The binder covers a partly helical surface of its target, where leucines, glycines and a phenylalanine lie among charged and polar side chains. The target is an antitoxin Xre/MbcA/ParS-like toxin-binding domain-containing protein from Idiomarinaceae, and the binder is a 124-residue nanobody that meets it with the loops CDR1, CDR2 and CDR3. All structures and binding outcomes here are computed, not measured.

Target sequence: MHHEHYIPKTAQQPLKLTLKQKLGLPEDYPAMGDAIVQGFTFGVVASLAHETELSETEILNALNLPDRNKVQKRKRRRFTRVESNRIYALIEAIEASESLFEGKVCAAINWLKKPCKRLGGRSPIENLNSFFEFQQVISVIHRLEYGVFN

Starting nanobody: QVQLVESGGGLVQAGGSLRLSCAASGFDVKEIIMGWYRQAPGKQRELVAAISTFLITVYGDSVKGRFTISRGNAKNTVYLQMNSLSVEDTAVYYCARLYFLRGGKGTEEPVDYWGQGTQVTVSS

Computed backbone of the complex, before any changes:
């Protein structure tokens, strides 16, 4: 049987579309890994800016990314693997932090931009440029998530 | 300067097929999410199909299985193959450049730029 609009007998659907789903990025880890190796286009930054109300400039500066002109002059017209990992880290940090604020993206973004004592006074968004930094941001989110529950 | 120019619309008999084309200039279609919307008389514009930079596709419920969106990177063009057409498919079809493949922020449409539209009329 074809299932054009799959709805299981129990209506098990996400309560909310994830940022990865909205952006049309792969959701399974092997396919995401391949996408990161291939490299994201600048369109992903533009879409992130639109959804989060971070400016493109804020995203580029926080993640140490080249601007649109520099990316578009490359042969592949894509971010490198390293640059794409940073964009992926931001996507994951936004999705993880949304749970702290009952799914409110604006509140999550505000938190990501504010200095954080647990991160040495730097903001979470400034700590996404390496795997170690990214892991620290996720760890802070998890600690706050458990501490936020009454 | 961003431009989206649709072509391939026209009159077609019910049960027939039609292929719409959307030629893009000012940007590269492989770098952004592209889609097709339609507007029937007296109705709101609705999503028909969209394709992500990684070729992940979505379709409107009423066209799923009959319509196929695709991308011709060499020609910087997005296509909509429409099969098994019915009178209910009669509408103006618009190419669009999108921020999102699915959903949007609140009630905002995810459309960055609209094309001019091309009429599709399905006769019984």
């Amino acid at each position: 049987m074809h299932h054009e609009h799959y709805i299981p007998k129990t209506a098990q659907q996400p309560l909310k579309l994830t940022l990865k789903q909205k952006l049309g990025l792969p959701e399974d880890y092997p396919a995401m890994g391949d996408a990161i190796v291939q490299g994201f286009t600048f369109g992903v930054v533009a879409s992130l800016a639109h959804e989060t109300e971070l400016s493109e400039t804020e995203i580029l500066n926080a993640l140490n990314l080249p601007d649109r002109n520099k990316v578009q002059k490359r042969k592949r017209r894509r971010f490198t693997r390293v640059e794409s990992n940073r964009i992926y880290a931001l996507i994951e940090a936004i999705e993880a932090s949304e749970s702290l604020f009952e799914g409110k993206v604006c509140a999550a973004i505000n938190w990501l931009k504010k200095p954080c004592k647990r991160l040495g006074g730097r903001s979470p968004i400034e700590n996404l440029n390496s795997f170690f930094e990214f892991q620290q941001v996720i760890s802070v989110i998890h600690r706050l998530e458990y501490g936020v529950f009454n | 300067q961003v431009q989206l120019v649709e072509s391939g619309g026209g009159l077609v008999q019910a049960g027939g097929s039609l292929r719409l084309s959307c030629a893009a200039s000012g940007f590269d279609v492989k770098e952004i999410i592209m889609g097709w919307y339609r507007q029937a008389p007296g109705k709101q514009r609705e999503l028909v199909a969209a394709i992500s930079t990684f070729l992940i596709t979505v379709y409107g419920d009423s066209v799923k299985g009959r319509f196929t969106i695709s991308r011709g990177n060499a020609k910087n063009t997005v296509y909509l193959q429409m099969n098994s057409l019915s009178v209910e498919d009669t509408a103006v079809y618009y190419c669009a450049r999108l921020y999102f493949l699915r959903g949007g922020k609140g009630t905002e449409e995810p459309v960055d730029y609209w094309g001019q539209g091309t009429q599709v009329t399905v006769s019984s």

Numbering runs sequentially along each chain and follows no antibody scheme. Each step makes a substitution in the nanobody and compares the result with the reference, the best design so far.

Is L101H an upgrade over the starting design? No, it is predicted to be a large downgrade. L101 in CDR3 rests against target G24, and its backbone hydrogen bonds to the backbone of target K22. With histidine, the nanobody cannot be placed reliably on the target. Histidine has the same backbone groups, so the trouble probably lies in fitting a rigid, polar ring into leucine's space.

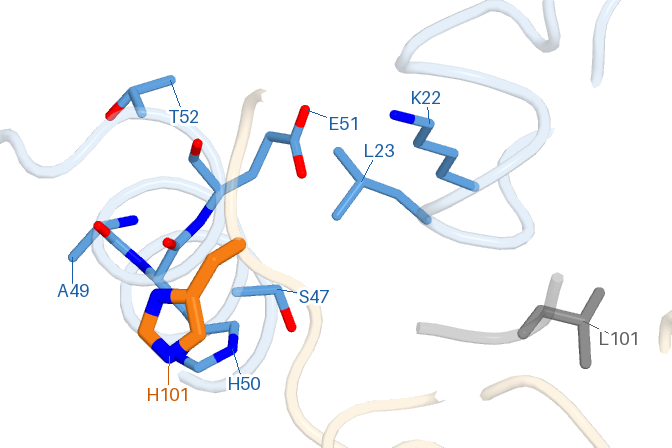
L101H is laid onto the reference pose near target K22, L23 and H50, with the old side chain gray, the new one orange and target residues blue. Here and below, any dashes link polar atoms that lie close in one sampled model; the text counts only contacts that most of the models share.

Is F100K likely to strengthen binding? No, predicted binding is far weaker. The ring of F100, also in CDR3, lies against target K22, L23, H50 and E51. Lysine might seem a good partner for that glutamate, but the variant finds no dependable binding position. A thin, charged chain is presumably a poor replacement for a broad nonpolar face.

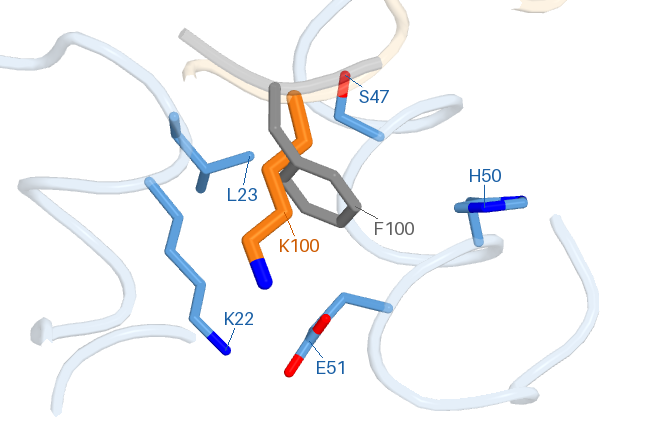
F100K is overlaid on the reference pose beside target K22, L23, H50 and E51.

Does E31R damage binding to the target? It does, and modelled binding suffers badly. E31 in CDR1 touches target T41 and R77, hydrogen bonding to the first through its backbone and forming a salt bridge with the second. Arginine yields no convincing complex, plausibly because it puts a bulky positive group beside another arginine.

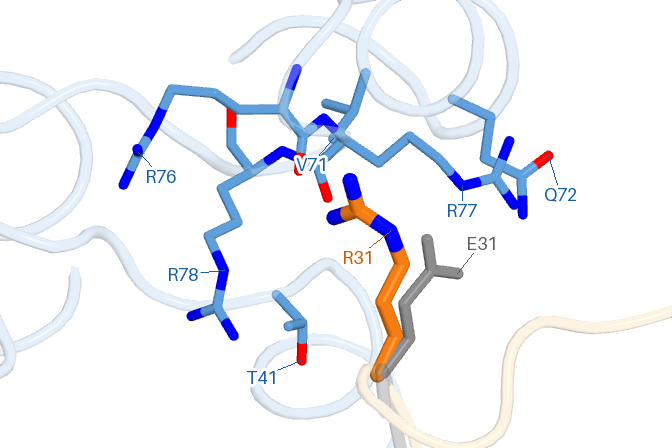
E31R is overlaid on the reference pose near target T41, Q72, R77 and R78.

Does T53A hurt or help binding? It hurts severely in the prediction. T53 in CDR2 only grazes target T41 and R78, yet with alanine the nanobody's placement becomes uncertain. Such slight contacts do not explain so large a loss, though threonine may help shape its own loop.

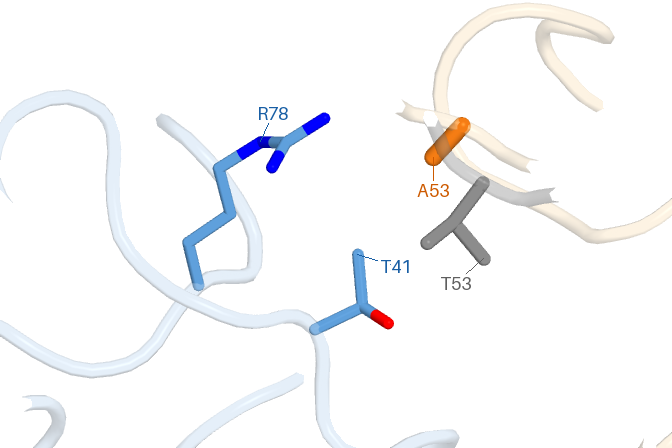
T53A is shown with target T41 and R78.

Is F100I an upgrade over the reference? No, it is computed to be a steep downgrade. Phenylalanine's packing against target K22, L23, H50 and E51 gives way to a complex too uncertain to interpret. Isoleucine is hydrophobic but shorter and branched near the backbone, which suggests that this site needs reach and flatness as well as nonpolar character.

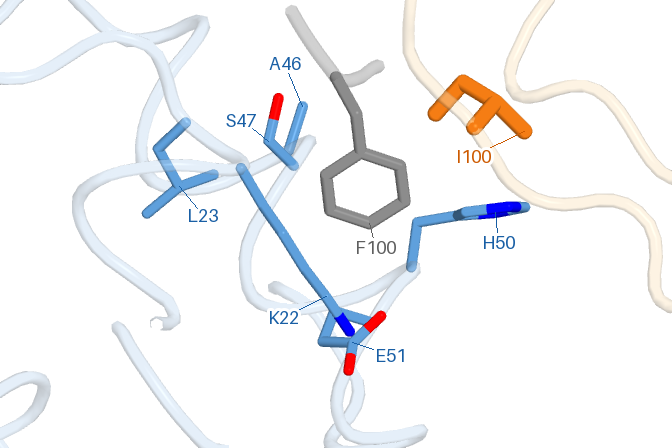
F100I is set on the reference pose among target K22, L23, H50 and E51.

Is S52N likely to strengthen binding? No, it is expected to weaken it greatly. S52 in CDR2 sits against target G24 and hydrogen bonds to its backbone. Asparagine can also form hydrogen bonds, but this variant has no reliable fit. Glycine allows a very close approach, and the larger amide may simply lack room there.

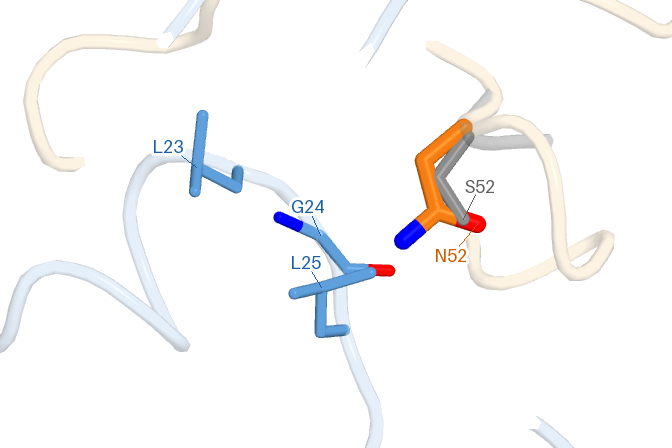
S52N is laid onto the reference pose next to target L23, G24 and L25.

Does R102K damage binding? It does, with a sharp drop in predicted binding. R102 in CDR3 leans on target L17, whereas the lysine variant has no well-defined position on the target. Both residues are positive, so charge alone seems insufficient, and arginine's length or flat guanidinium group may matter.

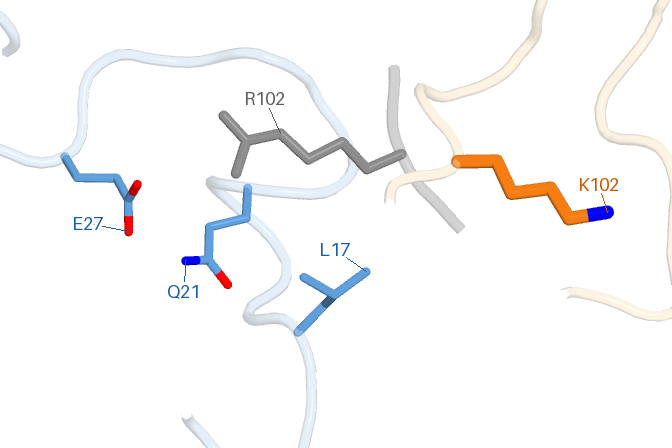
R102K is overlaid on the reference pose with target L17, Q21 and E27.

Does F54L hurt or help? It is predicted to hurt binding a great deal. F54 in CDR2 nestles among target L25, A35, Q38 and F40, a largely nonpolar patch. With leucine, no trustworthy complex emerges. The smaller side chain probably cannot cover this patch as an aromatic ring does.

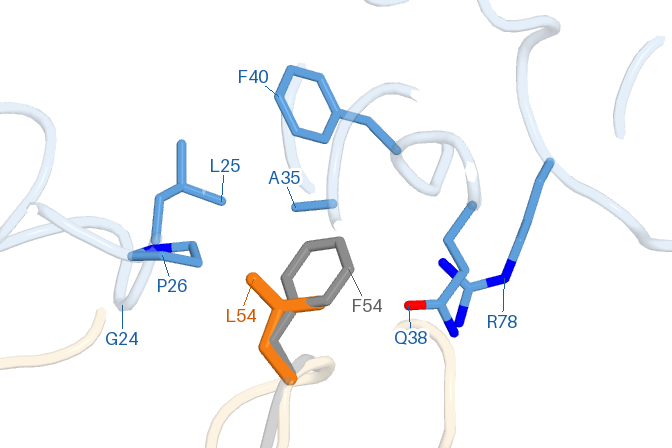
F54L is set on the reference pose among target L25, A35, Q38 and F40.

Is K105G an upgrade over the reference? Yes, it is a predicted upgrade, and the variant becomes the new reference. K105 in CDR3 lies against target E53 and forms a salt bridge with it. Glycine makes no consistent contact, but the backbone of nanobody E109 gains a hydrogen bond to target H50. Exposed salt bridges often contribute little, and glycine's flexibility may let the loop settle more comfortably.

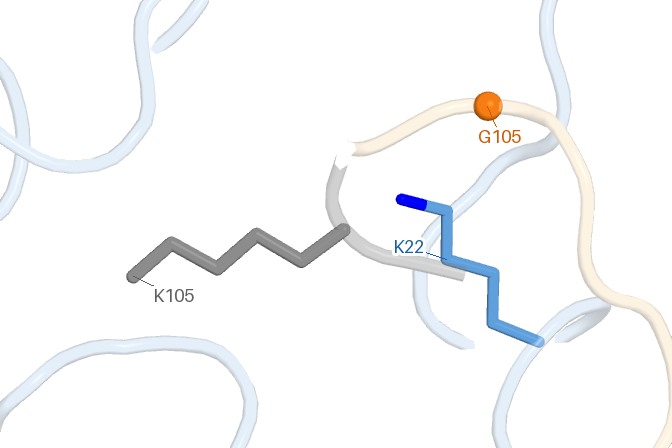
K105G is shown near target K22, with the earlier nanobody laid onto the variant's pose.

Is I32Y likely to strengthen binding? Yes, modelled binding improves, and I32Y joins K105G in the reference. I32 in CDR1 has no regular contact with the target. Tyrosine reaches target G43 and hydrogen bonds to target R68, while nanobody Y99 gains packing against target A46. A ring tipped with a hydroxyl appears to suit a spot where a glycine lies near a polar partner.

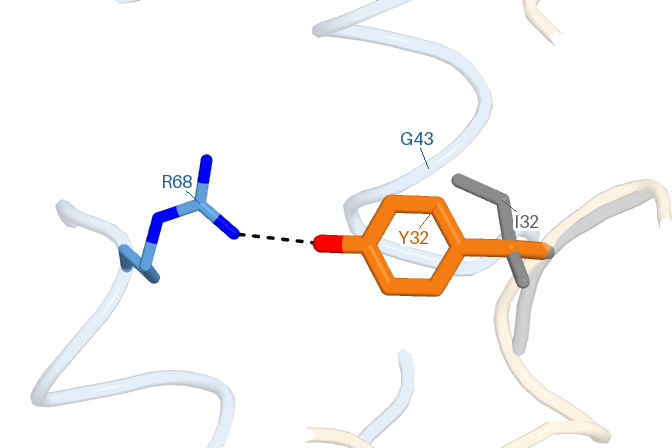
I32Y is shown with target G43 and R68.

Does L101W damage binding to the target? It does, and computed binding suffers heavily. Leucine fits against target G24 alongside its backbone bond to target K22, but tryptophan leaves the nanobody without a credible placement. Together with the histidine result, this suggests that the close approach of the backbones leaves little tolerance for rigid rings.

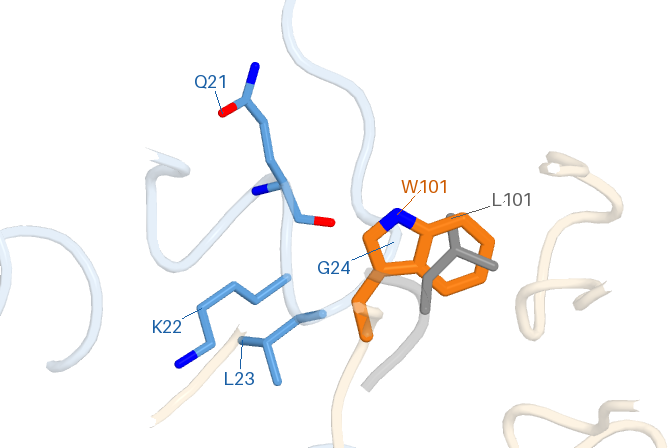
L101W is overlaid on the reference pose beside target Q21, K22, L23 and G24.

Does F100Q hurt or help binding? It hurts, by a wide predicted margin. Phenylalanine spans target K22 and L23 on one side and H50 and E51 on the other, while glutamine gives no dependable arrangement. Its flexible amide could form hydrogen bonds, but that apparently cannot make up for the ring's packing surface.

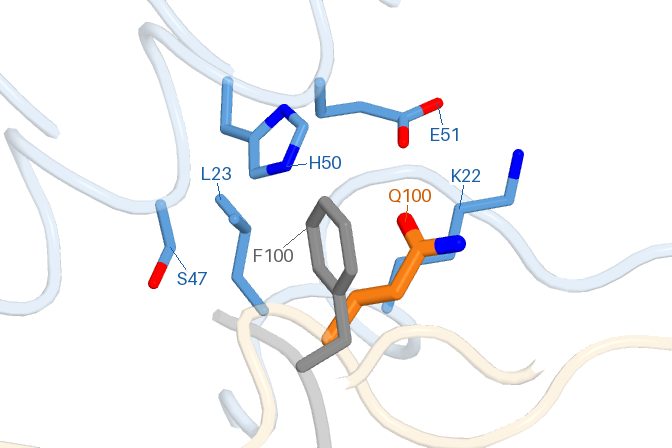
F100Q is shown among target K22, L23, S47, H50 and E51.

Is F100P an upgrade over the reference? No, the models make it a major downgrade. The ring that meets target K22, L23, H50 and E51 is gone, and the binding geometry is again unresolved. Losing that ring is the likely common cause at this position. Proline may also strain the backbone beside nanobody L101.

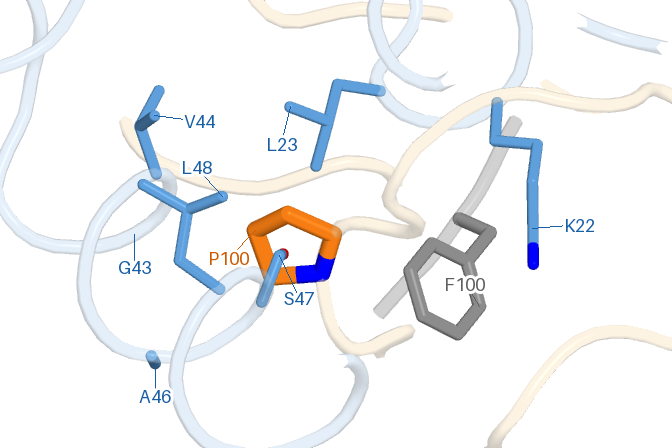
F100P is laid onto the reference pose near target K22, L23, A46 and S47.

Is E31D likely to strengthen binding? No, it is predicted to weaken it greatly. Aspartate keeps the packing and backbone hydrogen bond with target T41, but loses both the packing and the salt bridge with target R77. It has the same charge as glutamate and is one carbon shorter. Read alongside E31R, this implies that the position needs both negative charge and reach.

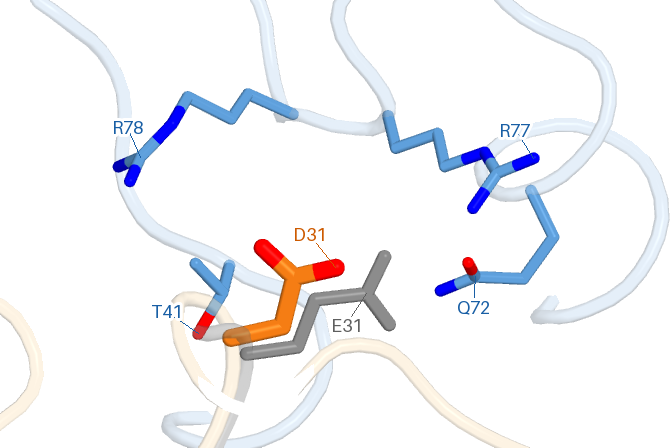
E31D is shown with target T41, Q72, R77 and R78.

Does K30D damage binding? It doesn't; predicted binding improves, and K30D is carried forward with I32Y/K105G. K30 in CDR1 only brushes target T41 and R78, and aspartate brushes just T41. The larger changes are nearby. Nanobody D28 gains a hydrogen bond to target Q72. Nanobody E31 gives up its packing against target T41 and R77 and its salt bridge with the latter, gaining a salt bridge with target R68 and a backbone-to-backbone hydrogen bond with target G43. Replacing a positive charge with a negative one may help the loop settle against this arginine-rich region.

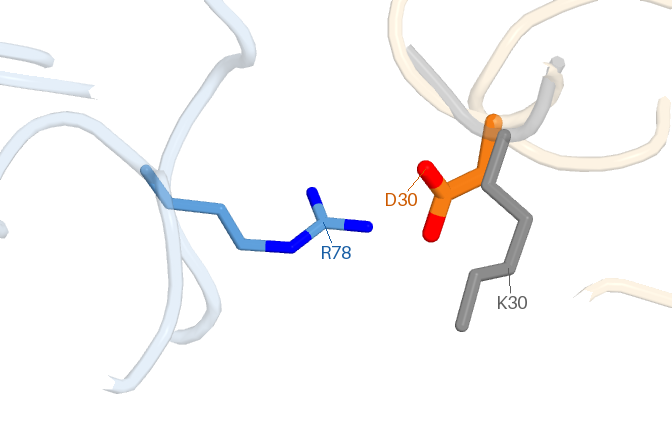
K30D is shown with target R78.

Does R102T hurt or help? It hurts modelled binding badly. Arginine rests on target L17, which threonine hardly reaches, and the nanobody shifts on the target. Its E31 loses the backbone bond to target G43, while its Y99 and F100 lose their packing against target A46 and L23 respectively. The contact at position 102 may therefore help steady the wider interface.

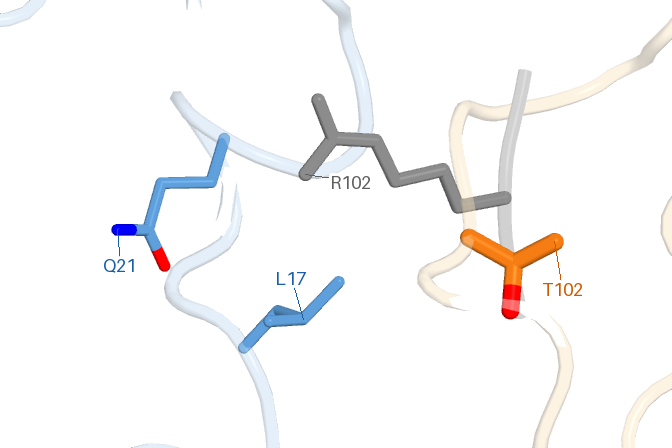
R102T is shown beside target L17 and Q21.

Is R102F an upgrade over the reference? No, it is a predicted downgrade, though a milder one than lysine or threonine. Phenylalanine keeps the contact with target L17 and adds packing against target Q21, so the contacts alone do not explain the loss. A large, flat side chain may reproduce only part of what arginine provides.

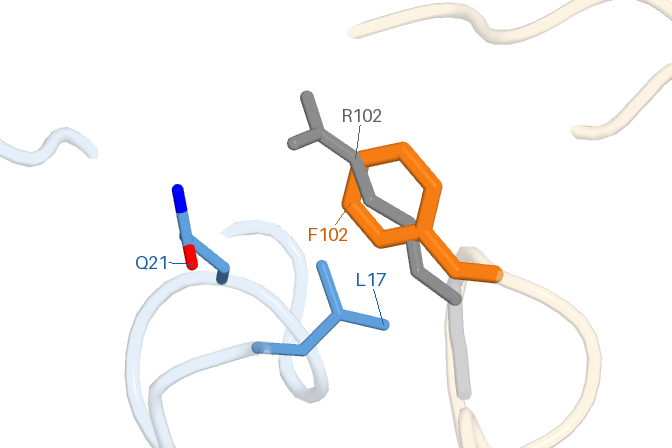
R102F is shown next to target L17 and Q21.

Is R102D likely to strengthen binding? No, computed binding is much weaker. Aspartate only skims target L17. Nanobody L101 gains packing against target K22, but nanobody Y99 and F100 again lose their hold on target A46 and L23. The resemblance to threonine suggests that short side chains serve poorly here, and reversing the charge may add to the cost.

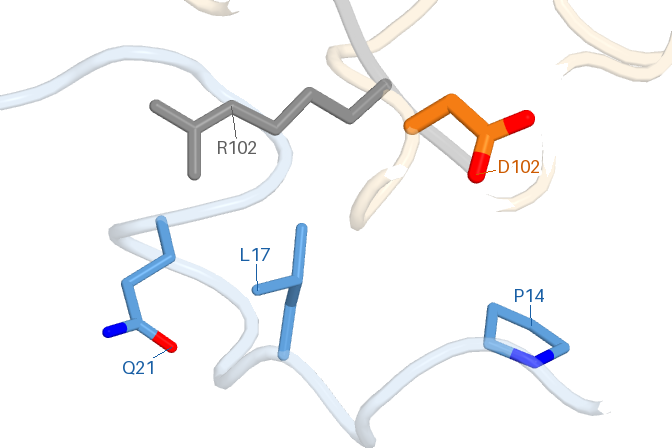
R102D is shown with target P14, L17 and Q21.

The best design in the series is K30D/I32Y/K105G. It ranks far above the start for predicted binding, and its interface is modelled with confidence.

Final nanobody: QVQLVESGGGLVQAGGSLRLSCAASGFDVDEYIMGWYRQAPGKQRELVAAISTFLITVYGDSVKGRFTISRGNAKNTVYLQMNSLSVEDTAVYYCARLYFLRGGGGTEEPVDYWGQGTQVTVSS

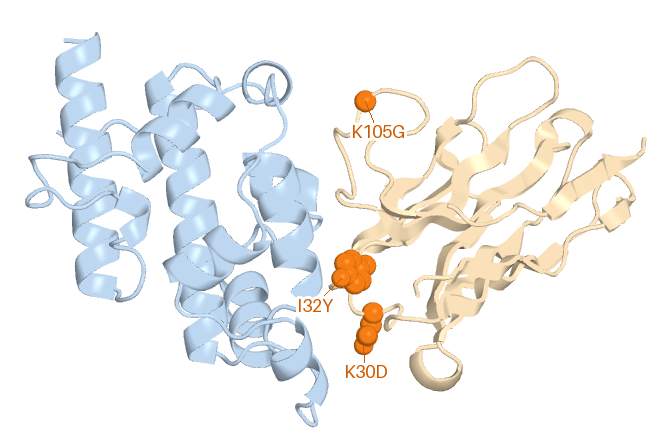
The whole final complex shows the target in pale blue and the nanobody in pale orange, with orange spheres marking K30D/I32Y/K105G.

The predictions favor a binder that grips the target's stretch from K22 to P26 with closely fitted, mostly nonpolar side chains. In CDR3, that means an aromatic ring at F100, leucine at 101 with its backbone bonded to target K22, and arginine at 102 against target L17, with Y99 lying along target A46, S47 and H50. In CDR2, it means a small hydrogen-bonding serine at 52, threonine at 53, and the ring of F54 in the patch around target L25 and F40. Nanobody I33 and I56 add nonpolar packing, although neither is varied here.

Near the target's arginines, the predictions favor an acidic CDR1. In the final model, nanobody D28 pairs with target R77 and nanobody E31 with target R68, while aspartate is preferred to lysine at 30. Tyrosine at 32 covers target G43, though its hydrogen bond to target R68 does not persist in that model. At CDR3 position 105, glycine is preferred even at the cost of a salt bridge. The changes to avoid are removing the ring at 54 or 100, putting histidine or tryptophan at 101, enlarging S52, trimming T53, shortening E31 or reversing its charge, and replacing R102, even with lysine.